# Mutating a nanobody against a bacterial ArsR-type protein

The target is a bacterial HTH arsR-type domain-containing protein.

Target sequence: MIYFNSGDQLLKFFEALSNPQRLKIIAVLSEGKQYVSQLARELNMSRPLLYLHLQKLEEANLVSSDMEILESGKAAKYYMLNSFNYEINEELIFKLASTLTMKKKN

Starting nanobody, numbered sequentially rather than by an antibody scheme: EVQLVESGGGLVQAGGSLRLFCAASGFTVSSTDMAWLRQAPGKRREWVALILSNGLTTYADSVKDRFTISRDNAKNTVSLQMNSLKPEDTAIYFCARDVDDIFDLWGQGTQVTVSS

Here is the predicted structure of the unmutated complex.
């Protein structure tokens, strides 16, 4: 289980989940790894917009990417879900709030 | 006819910087998603950085905040600025074209060696 070491990490986690498109991305990836083009088609989303969402999820350590060599000799890049189960409560927020440094920029 | 040629590799001390260049011919980088891949001795090839045709960039976790991919449309080149280099960054670096998440073309590569 991954746990939060700073308020900024906690904030990135909340930012990542605070979007309906990103929740749908997580739901699709919970069923298995996906190429970005497959994920874009599944969600009726452009590839550039999907990459912006994937960046937010990566910043929160909710997804990872990797590459594989296909039988054709070409290579394909895919994303996968990093499994998570966090307990969020007022004690965690109180503990981590003094470590917040982030401004919402990007 | 369609070709990618990497350059700028060499030997550098740990903590140092290096800038790689990739010259494209037979297609325009401005309308194409482009990437850098790398392969260390005895390891499988991995992707390092991606720049979409709209300018959005994304990076592998191992190089995030240390490497920067950029594009020069006038010169039809892609570059990779590598800062705070570590011995584990030692690899052959390849410039690649990304067509719908498939890297369908890459060059011969350029060697980067990071010594302690």

All structures and binding outcomes here are computational predictions, and none has been measured.

1. Binder D101, in CDR3, forms a salt bridge with target R47, hydrogen-bonds to target S37, Y51 and the K77 backbone, and rests against target V36. In which direction does D101N shift predicted affinity? Result: Downward; affinity likely drops. N101 keeps the V36 contact and a bond to the K77 backbone but loses the rest. The amide is similar in size, so the missing charge is the probable cause. The starting design remains the incumbent.

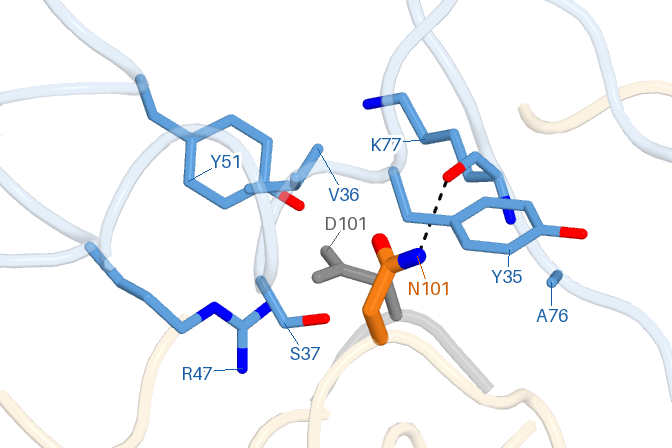
D101N beside target S37, R47, Y51 and K77, with the old side chain gray, the new one orange and target residues blue. In every panel, a dashed line is a polar contact in that particular model; the text follows the consensus of the predictions, so the two can differ.

2. Binder T58, in CDR2, lies against Y51 on a target helix. Would the T58V variant be expected to lose grip? Result: No, its modelled grip tightens. V58 touches both Y51 and Q55 of the target. Replacing a hydroxyl with a methyl preserves the branched shape and probably suits the aromatic ring better. T58V joins the incumbent.

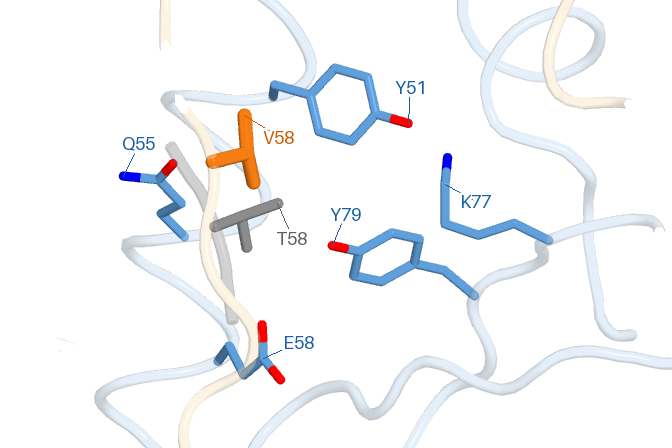
T58V with target Y51, Q55 and their neighbors.

3. Binder L52, in CDR2, contacts target P48 and Y51. Briefly, what does L52T do to predicted binding? Result: It impairs it. T52 retains Y51 but loses P48, although binder D101 gains contact with target Y35. The shorter, more polar side chain seems to cover this nonpolar patch less well, and L52 stays.

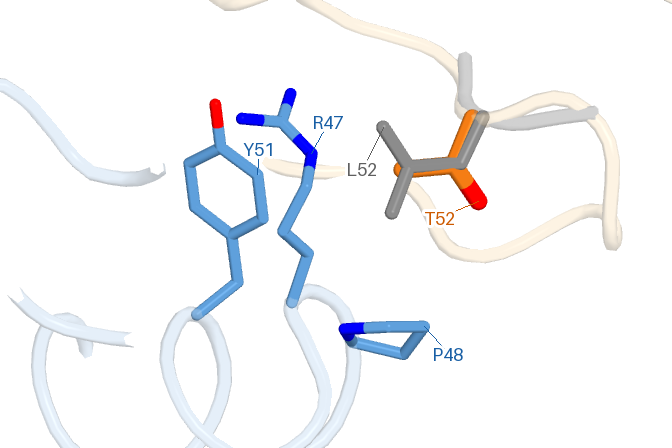
L52T with target R47, P48 and Y51.

4. Binder D98, in CDR3, forms a salt bridge with target R47. Is there any binding benefit from D98E? Result: Yes, a predicted benefit. In this model E98 pairs with both R47 and K77 of the target, while binder D101 gains contact with target Y35 and loses its hydrogen bond to target Y51. The extra methylene may place the charge more favorably. D98E is carried forward.

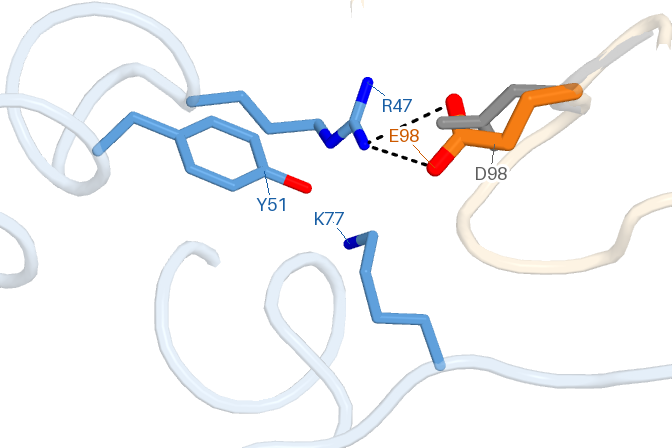
D98E with target R47, Y51 and K77.

5. Binder F103, in CDR3, nestles against target strand residues M67, A75 and K77, and shares a backbone hydrogen bond with A75. True or false: F103P boosts predicted affinity. Result: False; computed affinity falls sharply. No reliable bound arrangement emerges, so the new contacts are unknown. Proline lacks both the aromatic ring and a backbone NH, which could disrupt packing and strand pairing together. The incumbent stands.

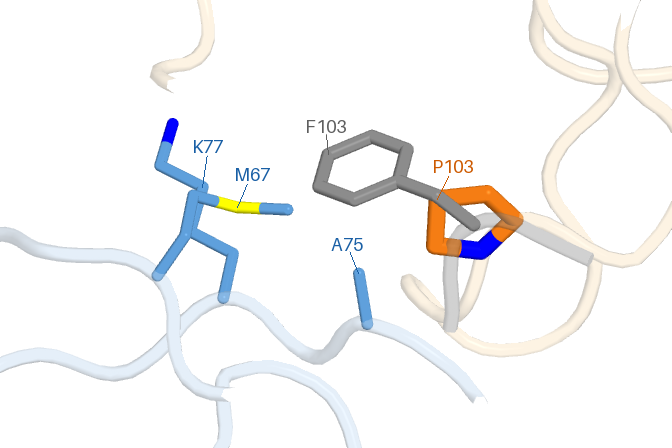
F103P with target M67, A75 and K77.

6. Suppose F103T replaces that same ring beside target M67, A75 and K77. What happens to binding? Result: Predicted binding decreases. T103 keeps its contact and backbone bond with A75 but loses M67 and K77. Among other nearby shifts, binder E98 loses its salt bridge to target R47. The backbone bond apparently needs a large nonpolar side chain alongside it, and F103 stays.

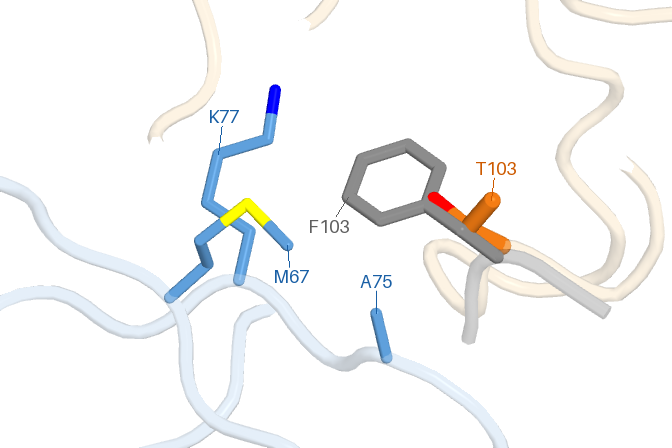
F103T with target M67, A75 and K77.

7. In CDR2, binder L56 touches target P48, and binder V58 touches target Y51. Which way do L56I and V58R together shift affinity? Result: Steeply downward, by prediction, and neither is kept. The complex cannot be modelled with confidence. Isoleucine's branching or arginine's bulk and charge might fit poorly against the helix, but this round cannot separate the two.

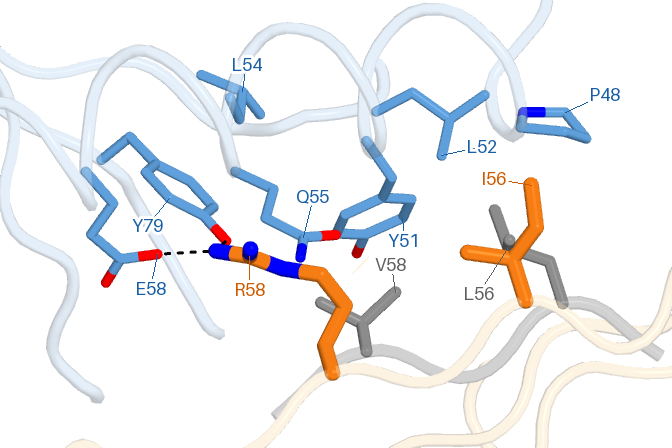
L56I and V58R with target P48, Y51, Q55 and surrounding residues.

8. Binder D33, in CDR1, forms a salt bridge with target R47, and binder L50, in CDR2, sits against target Y51. Would a variant with D33G and L50E lose grip? Result: Yes, its modelled grip loosens greatly. G33 makes no lasting contact, while E50 trades Y51 for salt bridges to target R47 and K77. These may not repay the lost contacts and the cost of burying a charge, though neither mutation can be blamed alone. Both are dropped.

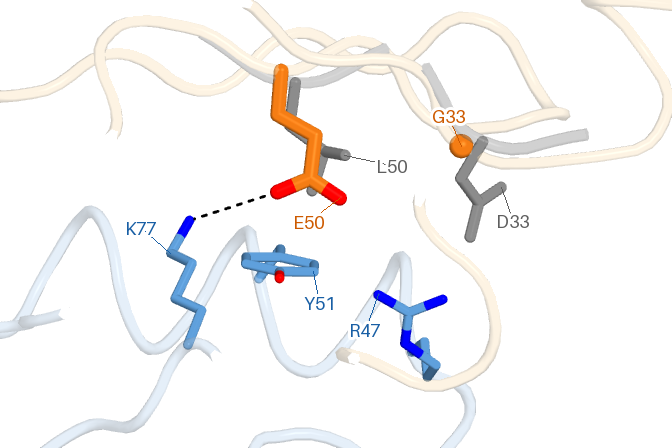
D33G and L50E with target R47, Y51 and K77.

9. Binder N54, in CDR2, only grazes target P48, and binder D104, in CDR3, leans on target K74. In brief, how do N54S and D104Q affect binding? Result: Together they improve predicted binding, and both enter the incumbent. S54 still grazes P48, and Q104 has no stable partner. Elsewhere, the binder's T57 backbone gains a hydrogen bond to target Q55 and its D100 meets target S37, while contacts with target E59, A75 and A76 are lost from binder K64, W106 and I102, respectively. These mixed changes neither explain the gain nor assign it to one mutation.

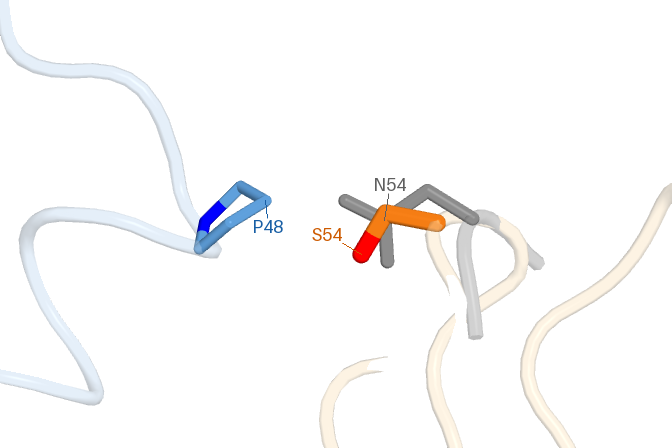
N54S with target P48.

10. Binder D101 now forms salt bridges with target R47 and K77, alongside packing and hydrogen bonds across target Y35, V36 and S37. Does D101S bring any binding benefit? Result: None; it is a large predicted liability. S101 preserves the hydrogen bonds but loses both salt bridges and the V36 packing. As with asparagine, a neutral polar group seems a poor substitute for the charge. The incumbent holds.

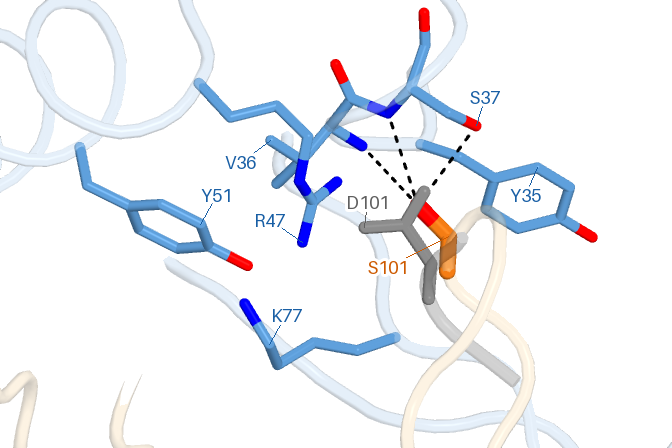
D101S with target Y35, V36, S37, R47, Y51 and K77.

11. Binder Y59, in CDR2, makes only glancing contact with target E58. True or false: Y59R raises predicted affinity. Result: False; computed affinity stays about level. R59 forms no persistent contact despite the nearby acid, and binder T57 loses its bond to target Q55. The position is probably too peripheral to matter much, and Y59 stays.

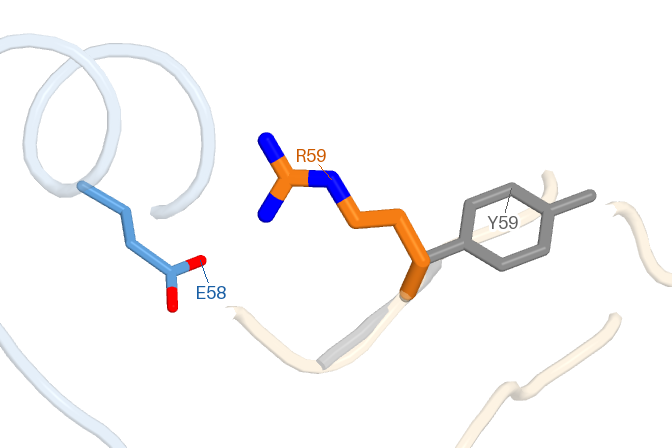
Y59R with target E58.

12. Binder S54 brushes target P48. If S54R is introduced, what happens to binding? Result: Predicted binding decreases, so S54 remains. R54 touches P48 just as lightly, and the contacts do not explain the drop.

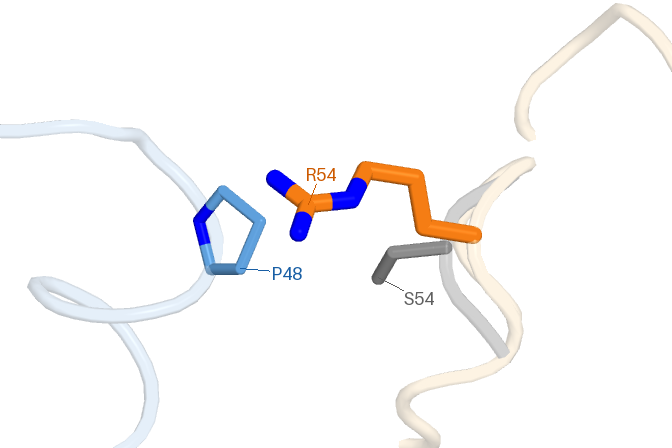
S54R with target P48.

13. D101E lengthens the binder acid that links target R47 and K77 with the Y35 to S37 stretch. In which direction does affinity move? Result: Downward; it is expected to drop. E101 still bonds to S37 and the K77 backbone, but loses both salt bridges and its hold on target V36. All three replacements lose the R47 pairing, suggesting that the site needs a negative charge at aspartate's reach. D101 is retained.

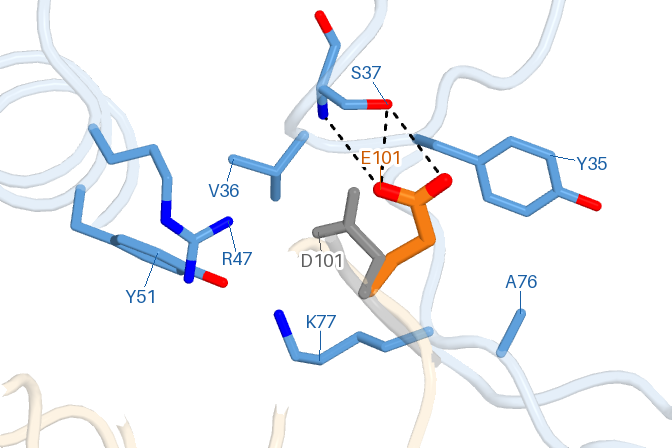
D101E with target V36, S37, R47, K77 and their neighbors.

14. Binder S31, in CDR1, has no consistent contact with the target. Would the S31N variant lose grip? Result: No, its predicted grip stays about the same. N31 finds no partner either, presumably because it lies outside the interface. The incumbent is unchanged.

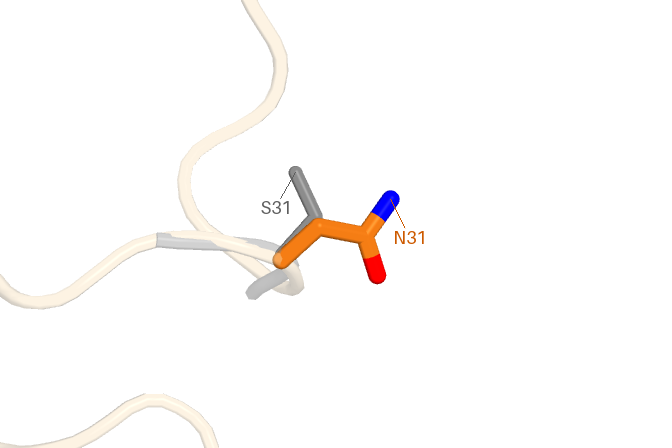
S31N, with no target residue near enough to be drawn.

15. Binder L50 lies against target Y51. In short, what does L50Y do to binding? Result: It severely impairs predicted binding. Y50 keeps Y51 and adds target K77, but binder T57 loses its bond to target Q55 and binder D100 leaves target S37. The larger ring may crowd the interface and displace its neighbors. L50 stays.

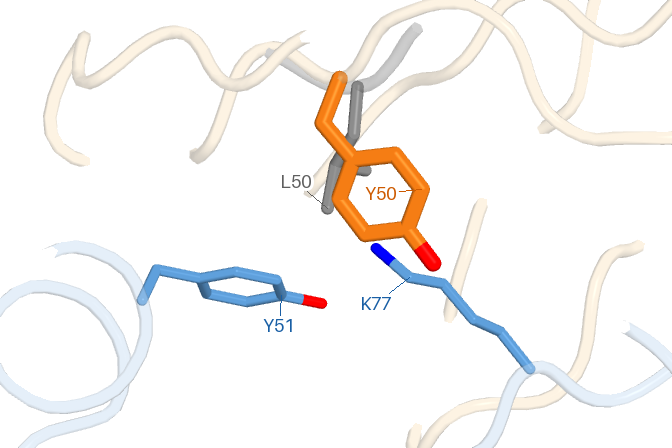
L50Y with target Y51 and K77.

16. In the incumbent, binder E98 pairs with target R47 alone. Is there any binding benefit from E98D, which restores the starting residue? Result: None; it is a major predicted liability, and E98 stays. D98 still pairs with R47, but binder D100 and D101 lose their packing against target S37 and Y35, respectively. The Y35 contact also appears with glutamate in round 4, so the longer acid may help by letting CDR3 settle better, more than by reaching target K77.

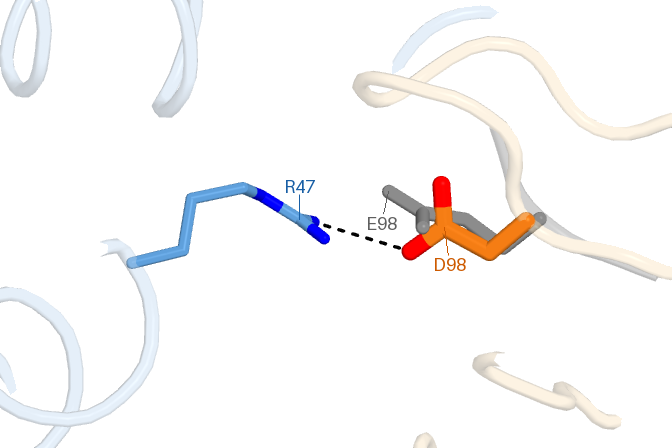
E98D with target R47.

The best design overall carries N54S, T58V, D98E and D104Q. It is predicted to bind far better than the starting nanobody, with moderate confidence in the modelled interface.

Final sequence: EVQLVESGGGLVQAGGSLRLFCAASGFTVSSTDMAWLRQAPGKRREWVALILSSGLTVYADSVKDRFTISRDNAKNTVSLQMNSLKPEDTAIYFCAREVDDIFQLWGQGTQVTVSS

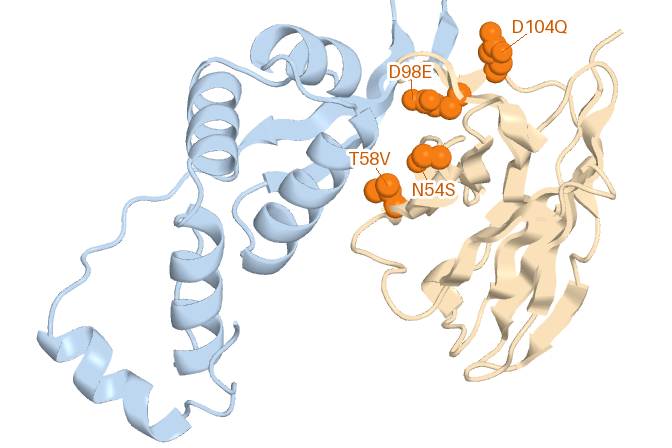
The whole final complex, with the target pale blue, the binder pale orange and side chains that differ from the start as orange spheres.

For this target, the predictions favor binder acids around target R47: D33, the longer glutamate at 98, and specifically aspartate at 101, which also engages target Y35 to S37 and K77. They favor a large nonpolar residue, F103, against target M67, A75 and K77, with its backbone free to bond to A75. Binder framework residues R44, R45 and W47 also meet the target's S65 to M67 strand, though no round tests them.

Along the target helix bearing P48 and Y51, the predictions favor aliphatic binder residues: leucine at 50 and 52 and valine at 58, with L56 never tested alone. Binder S54 and Q104 are supported as a pair, while the mutations at 31 and 59 matter little. The models argue against neutralizing or lengthening D101, shortening E98, replacing F103 with proline or threonine, and placing tyrosine at 50, threonine at 52 or arginine at 54.